The target is a bacterial DUF2218 domain-containing protein, possibly just one domain of it. Its site is a largely helical surface with adjoining loops, rich in basic and aromatic side chains.

Target sequence: MECFLADVKTEHAGSYLKQLCRHWGHKFPVEFTDEHGKIELPTATCVLDASAAALAVGLTVQDGGDAERMKQVVAEHLQRFGFRETLVFDWRAA

Starting antibody Fv: VH: EVQLAESGGGLVQPGGSLRLSCAASGFTGKFVDDHWVRQVTGNGLEWVSTIDFLDRIAYSDSVKGRFTVSRENAKNALFLQINGLRAGDTAVYYCAREQNGYDNAMGLWGRGTLVTVSS VL: DIQMTQSPSSLSASLGDRVTITCRASQTISDYLNWYQQKPGKAPKLLIYGASSLAIGVPSRFSGSGSGTDFTLTISSLQPEDFATYYCQQSFSGLRLTFGQGTRLEIK

Predicted starting complex, target first:
């Protein structure tokens, strides 16, 4: 099981958290508030924490899961929601 | 802007086959939900198939086993292979794609392509 | 599959009328319900997503409400361009989607 973290600088973290959680809430188990989200994807768990200045993204990928694909899936969805700015995902192992 | 365009419809005999194509122009991203929806003249919309952002596929029961959806992301193209065609498959076939910011609702639609199965 | 039942199947109304169309799901779908408008010979157009949120460019006379199993689309003051067929569609099942049978709105 591999864990990855990214701290994404943005003033719109809450909006992106809500959009992602709503976007996937009909497909997967999701629970969220204005500041915290947890999404159970097929081979990964995505955790989101919003602050005024950043969106903290945690991604836990199950053994046999495609970690690079799952990072791209999460990052590209968030970038689509944040189309008015460039989001930087500096993923690091946890 | 993003536009969808279907092609490949036409007149076919019962039991025949067609391959429908949907070309997307403009940037749509890699991880999107795509759908086929059909409409018999004078009738309502009927969902046919979905291929989602993780390439998971579902079919309506009326077409399962006869239709195959596929996607070539490098070409921004969606396909529907329709085999074993019956009179009840005569319809306009639409491709539809989720639109950003709408809870992945079908915000993008092509103009449709007509499939006619001769009697 | 989740059945979506619209009522009425057709409706005649005059310009300026308030129009209400209902949609019932066979099981709870939370608020994962979309509304589409379709004019003859045209592709459907998304009006409302998430039961109550208007798509960009949709006039404010359109509104949606509901959660669970019972949903409504309302046009507060009917305009000539609103004569069309309206469909609800559930997106709760994720991969397997279902449309209502449609409601045809005609000029009286």
């Amino acid at each position: 099981m591999e864990c990855f973290l990214a701290d994404v600088k943005t003033e719109h973290a809450g909006s992106y958290l809500k959009q992602l959680c709503r976007h996937w809430g009909h497909k997967f188990p999701v629970e969220f508030t204005d500041e915290h989200g947890k999404i159970e994807l097929p081979t990964a768990t995505c955790v989101l924490d919003a602050s005024a200045a950043a969106l903290a993204v945690g991604l836990t990928v199950q053994d046999g899961g495609d970690a690079e694909r799952m990072k791209q899936v999460v990052a590209e969805h968030l970038q689509r929601f944040g189309f008015r700015e460039t989001l930087v995902f500096d993923w690091r192992a946890a | 802007e993003v536009q969808l365009a279907e092609s490949g419809g036409g007149l076919v005999q019962p039991g025949g086959s067609l391959r429908l194509s949907c070309a997307a122009s403009g940037f749509t991203g890699k991880f999107v939900d795509d759908h086929w929806v059909r409409q018999v003249t004078g009738n309502g919309l009927e969902w046919v198939s979905t291929i989602d952002f993780l390439d998971r596929i579902a079919y309506s029961d009326s077409v399962k086993g006869r239709f195959t959806v596929s996607r070539e992301n490098a070409k921004n193209a969606l396909f529907l292979q329709i085999n074993g065609l019956r009179a009840g498959d005569t319809a306009v076939y639409y491709c539809a794609r989720e639109q950003n910011g709408y809870d992945n609702a079908m915000g993008l639609w092509g103009r449709g392509t007509l499939v006619t199965v001769s009697s | 599959d989740i059945q979506m039942t619209q009522s009425p199947s057709s409706l005649s109304a005059s310009l300026g009328d308030r129009v209400t169309i209902t949609c019932r799901a066979s099981q709870t779908i939370s608020d994962y319900l979309n509304w589409y408008q379709q004019k003859p010979g045209k592709a459907p157009k998304l009006l409302i997503y998430g039961a109550s949120s208007l798509a960009i460019g949709v006039p404010s006379r359109f509104s949606g409400s509901g959660s669970g199993t019972d949903f409504t689309l309302t046009i507060s003051s009917l305009q000539p361009e609103d004569f069309a067929t309206y469909y609800c569609q559930q997106s709760f099942s994720g991969l397997r989607l279902t449309f209502g049978q449609g409601t045809r709105l005609e000029i009286k």

The site includes the stretch from Arg22 to Phe28, Pro42, and helical residues from Arg69 to Phe81. Numbering is sequential along each chain. Antibody residues are marked VH or VL, and unmarked residues are the target's. All structures and binding changes here are computed, not measured. Each variant is compared with the parent sequence, the best design so far.

## Round 1

Consider VH p.Gly29Asp + VL p.Phe92Gly, which is predicted to improve binding. VH Gly29 has no steady contact, whereas aspartate rests against Arg80, an opposite charge. VL position 92 only grazes His26 with either residue. The new acid is a plausible cause, though it is not tested alone. Both substitutions enter the parent sequence.

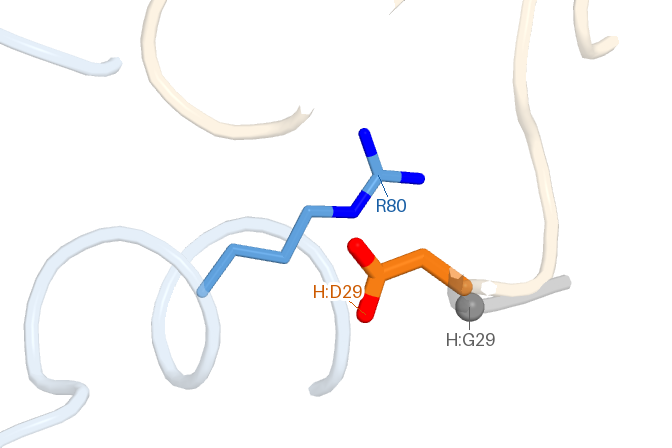
VH p.Gly29Asp beside Arg80, with the old side chain gray, the new one orange and target residues blue. Throughout, dashed lines are the polar contacts of just the one model drawn; the text counts only contacts that most of the models share.

## Round 2

With VH p.Phe53Leu, predicted affinity stays about the same. VH Phe53, in CDR-H2, packs against Trp24, Lys27, Phe28, Val73 and His77. The smaller leucine loses Val73 and His77 but remains hydrophobic, which may suffice here. The parent sequence stands.

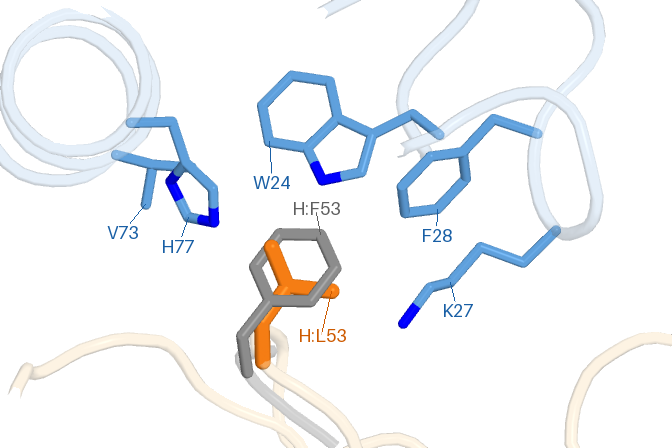
VH p.Phe53Leu with Trp24, Lys27, Phe28, Val73 and His77.

## Round 3

In the modelled complex, VH p.Val32Thr + VL p.Tyr32Phe is predicted to bind about as favorably as the parent sequence. VH position 32 scarcely reaches Arg80 either way. Without its hydroxyl, the VL ring loses hydrogen bonds to the Arg22 and His26 backbone but still lies against His26, suggesting that the hydroxyl is dispensable here. Neither substitution is kept.

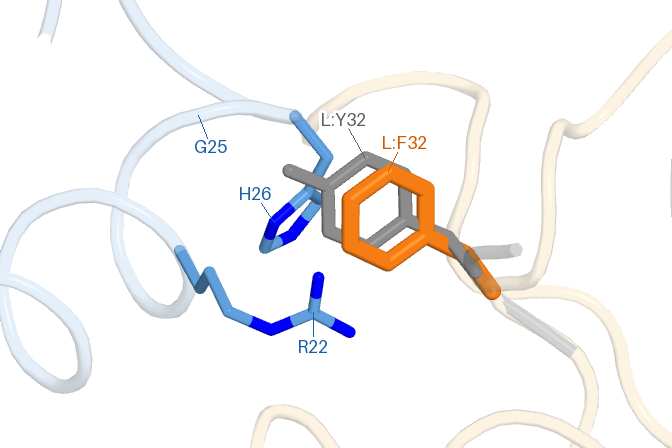
VL p.Tyr32Phe with Arg22, Gly25 and His26.

## Round 4

Consider VH p.Asp52Gln + VH p.Phe53Tyr, which leaves predicted binding roughly unchanged. VH position 52 remains marginal, near Lys27. Tyrosine keeps the packing on Val73 and His77, loses the rest, and hydrogen-bonds to Trp24 and His77. Polar contacts may offset the lost packing. The parent sequence stands.

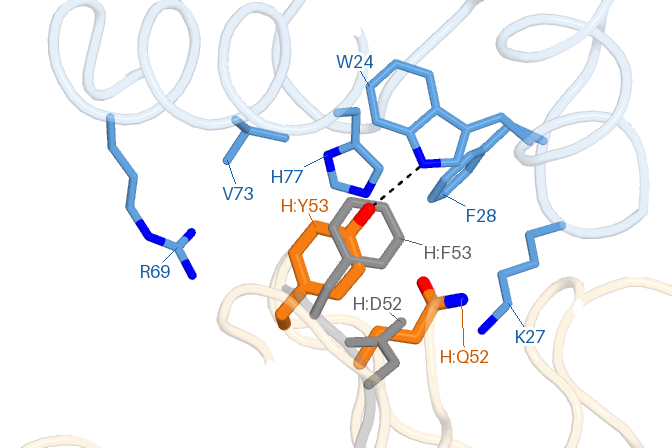
VH p.Asp52Gln + VH p.Phe53Tyr with Trp24, Lys27, Phe28, Arg69, Val73 and His77.

## Round 5

With VL p.Ser30Arg + VL p.Ser91Gln, affinity is expected to increase. VL Ser30 has no steady partner, while the long arginine donates a hydrogen bond to the Gly25 backbone. VL Gln91 preserves serine's backbone bond to His26, and VL Gly94 gains a backbone-to-backbone bond there. These added bonds may explain the predicted gain. Both substitutions are carried forward.

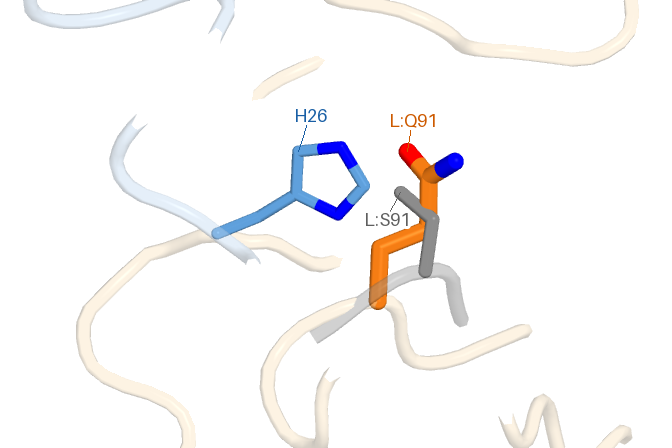
VL p.Ser91Gln beside His26.

## Round 6

In complex with the target, VH p.Asp33Thr + VH p.Phe53Leu is predicted to bind far less favorably than the parent sequence and is discarded. Threonine reduces a salt bridge with Lys27 to a hydrogen bond, leucine packs only on Trp24 and Lys27, and VH Glu98 loses its bridge to Arg80. Leucine alone is tolerated in Round 2, so the missing charge is suspect, although the parent sequence has since changed.

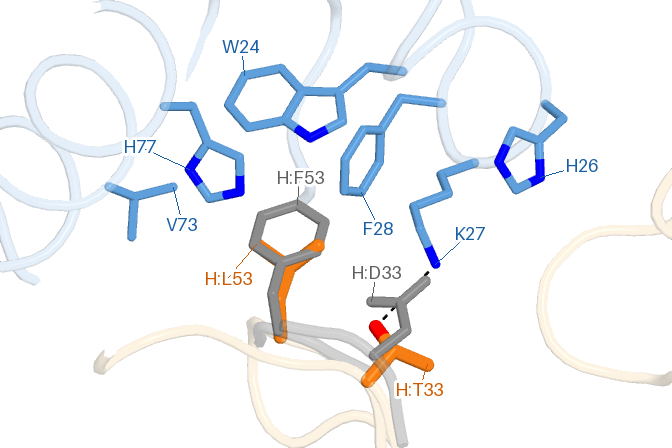
VH p.Asp33Thr + VH p.Phe53Leu with Trp24, His26, Lys27, Phe28, Val73 and His77.

## Round 7

Consider VH p.Asp103Asn + VL p.Gly94Phe, which is predicted to weaken binding. In CDR-H3, the neutral amide exchanges a salt bridge with Arg22 for a hydrogen bond to the His23 backbone. VL Phe94 loses glycine's bond to His26 and only brushes Lys27. VL Asp31 also lets go of Arg22, so lost charge pairing is a likely contributor. Neither substitution is kept.

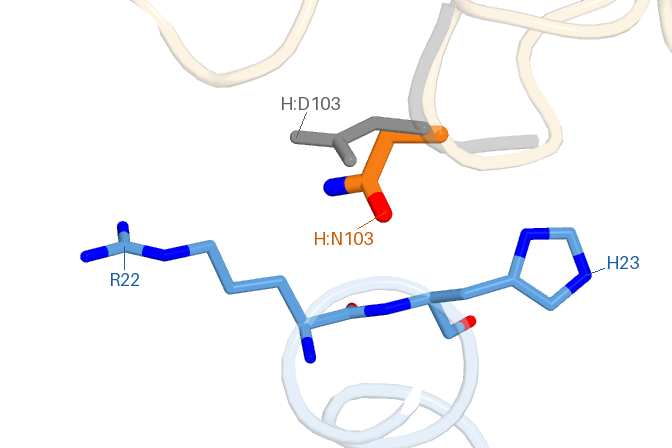
VH p.Asp103Asn with Arg22 and His23.

## Round 8

With VH p.Val32Asp + VH p.Glu98Asn, predicted affinity falls sharply. VH Asp32 forms a salt bridge with Arg80, which valine hardly reaches, but VH Asn98 gives up glutamate's bridge to that arginine and finds no steady partner. The acid's placement may matter, or aspartate may fit poorly at VH position 32. The pair is dropped.

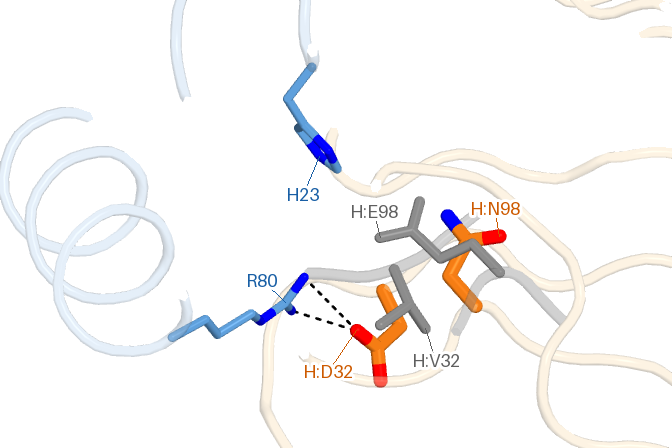
VH p.Val32Asp + VH p.Glu98Asn with His23 and Arg80.

## Round 9

In the modelled complex, VH p.Lys30Ser + VL p.Gly94Ser is expected to bind much like the parent sequence. VH Ser30 hydrogen-bonds to Glu76 in place of lysine's backbone bond to Arg80, and VL Ser94 loses glycine's bond to His26. Neither original bond appears essential. The parent sequence stands.

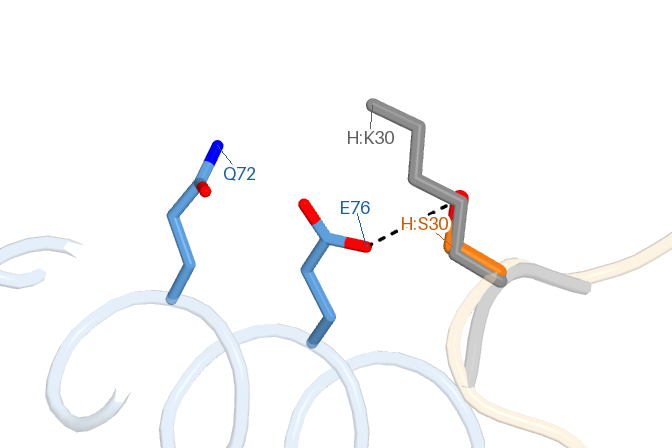
VH p.Lys30Ser with Gln72 and Glu76.

## Round 10

Consider VH p.Phe53His + VH p.Asn100Leu, which greatly weakens predicted binding. Histidine hydrogen-bonds to Trp24 and Lys27 but leaves Val73 and His77. Leucine packs on His77 and Arg80 but cannot make asparagine's hydrogen bond to the Arg80 backbone. Either a more polar ring among hydrophobic neighbors or the lost amide could be responsible. Both are discarded.

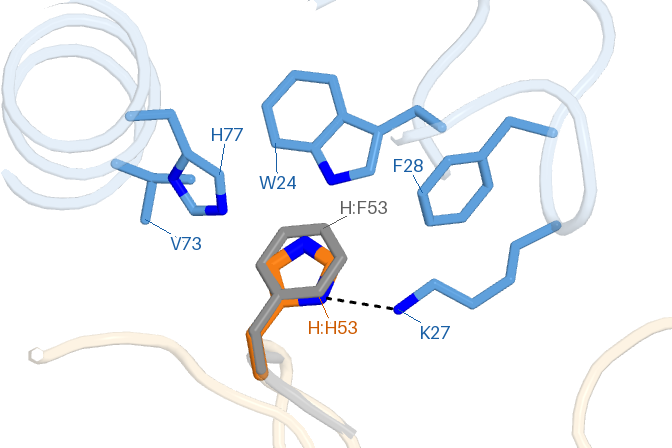
VH p.Phe53His with Trp24, Lys27, Phe28, Val73 and His77.

## Round 11

With VL p.Tyr32Asn, affinity is expected to decrease. In CDR-L1, tyrosine covers Arg22, Gly25 and His26 and bonds to the Arg22 backbone, whereas the short asparagine packs only on His26. Given the tolerance of phenylalanine in Round 3, the aromatic ring seems to be what matters. Tyrosine stays.

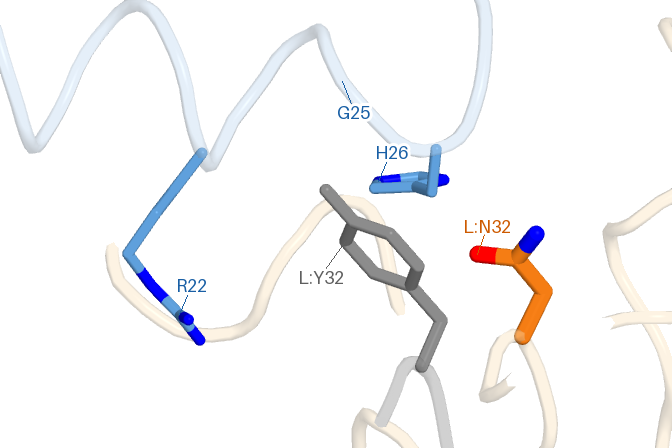
VL p.Tyr32Asn with Arg22, Gly25 and His26.

## Round 12

In complex with the target, VH p.Phe53Ala + VH p.Leu54Ile is predicted to bind less favorably than the parent sequence. Alanine surrenders the ring's packing and only skims Arg69 and His77. Isoleucine adds Phe28 and Val73 to leucine's contact with Pro42, apparently too little to replace the missing bulk. Neither is kept.

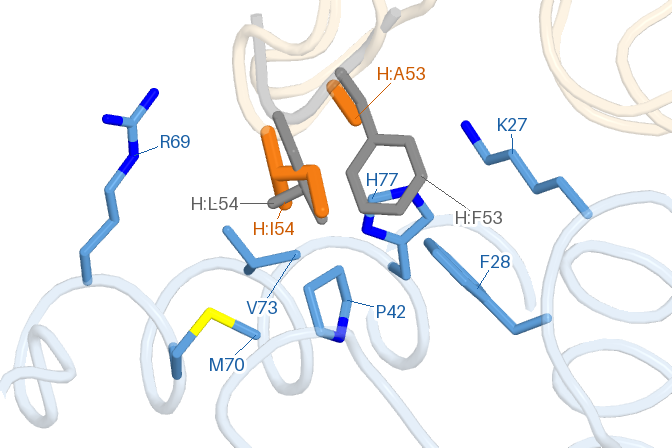
VH p.Phe53Ala + VH p.Leu54Ile with Lys27, Phe28, Pro42, Arg69, Met70, Val73 and His77.

## Round 13

Consider VL p.Leu95Glu, which improves predicted binding. In CDR-L3, leucine hardly meets Lys27, while glutamate forms a salt bridge with it. VH Asp33 loses its own bridge to that lysine, so the gain may reflect a better-placed partner. This substitution joins the parent sequence.

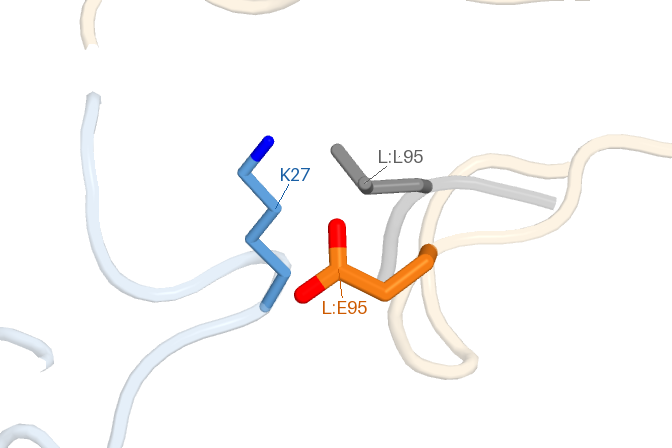
VL p.Leu95Glu beside Lys27.

## Round 14

With VH p.Asp103Tyr + VL p.Arg30Asn, predicted affinity decreases. Tyrosine still packs on Arg22 but cannot form aspartate's salt bridge. The shorter VL Asn30 loses arginine's hydrogen bonds to the Gly25 and His26 backbone. Either loss could explain the decline, and the pair is dropped.

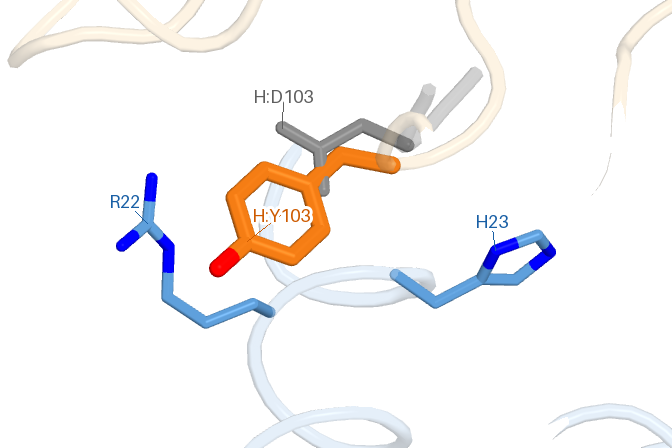
VH p.Asp103Tyr with Arg22 and His23.

## Round 15

In the modelled complex, VL p.Asp31Gln + VL p.Tyr32Glu is predicted to bind far less favorably than the parent sequence. VL Gln31 loses the salt bridge to Arg22. VL Glu32 packs on and hydrogen-bonds to His26 but abandons tyrosine's contacts with Arg22 and Gly25. Removing both the ring and the charge pair probably loosens this edge of the interface. Neither is kept.

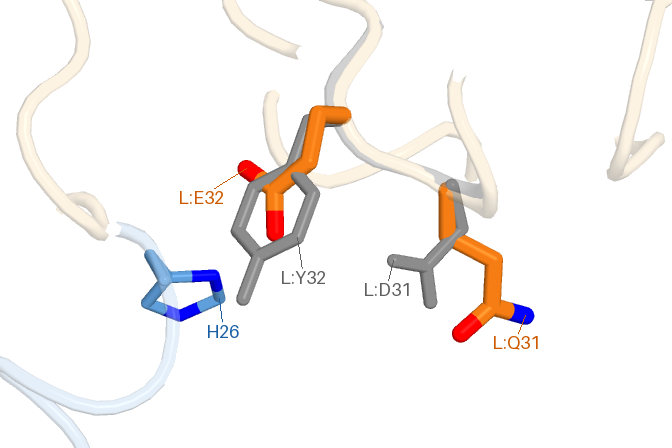
VL p.Asp31Gln + VL p.Tyr32Glu beside His26, with the old binder laid onto the new pose.

## What the target favors

The best design comes from Round 13 and carries VH p.Gly29Asp and VL p.Ser30Arg + p.Ser91Gln + p.Phe92Gly + p.Leu95Glu. It is predicted to bind far better than the starting Fv, with a confidently modelled interface.

Final sequence: VH: EVQLAESGGGLVQPGGSLRLSCAASGFTDKFVDDHWVRQVTGNGLEWVSTIDFLDRIAYSDSVKGRFTVSRENAKNALFLQINGLRAGDTAVYYCAREQNGYDNAMGLWGRGTLVTVSS VL: DIQMTQSPSSLSASLGDRVTITCRASQTIRDYLNWYQQKPGKAPKLLIYGASSLAIGVPSRFSGSGSGTDFTLTISSLQPEDFATYYCQQQGSGERLTFGQGTRLEIK

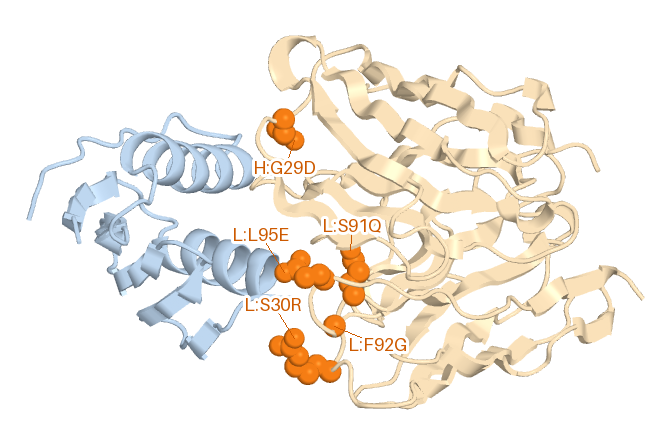
The whole final complex, with the target pale blue, the binder pale orange and side chains that differ from the start as orange spheres.

The predictions favor well-placed acids facing the target's basic residues: VH Asp29 and VH Glu98 at Arg80, VH Asp103 and VL Asp31 at Arg22, and VL Glu95 with VH Asp52 at Lys27. VH Asp55 pairs with Arg69 and VH Phe31 packs on Gln72, Val73 and Glu76, though neither position is varied.

The patch formed by Trp24, Phe28, Val73 and His77 appears to suit a bulky, mostly hydrophobic residue at VH position 53, with phenylalanine, leucine and tyrosine each tolerated in at least one setting. The surface around His26 favors an aromatic ring at VL position 32. Hydrogen-bond donors that reach the target backbone, such as VL Arg30 and VH Asn100, also seem useful.

The predictions argue against replacing the VL ring with a polar, non-aromatic side chain, shrinking VH position 53 to alanine, or neutralizing acids that form salt bridges. The last two cautions rest on paired substitutions, so their individual costs remain uncertain.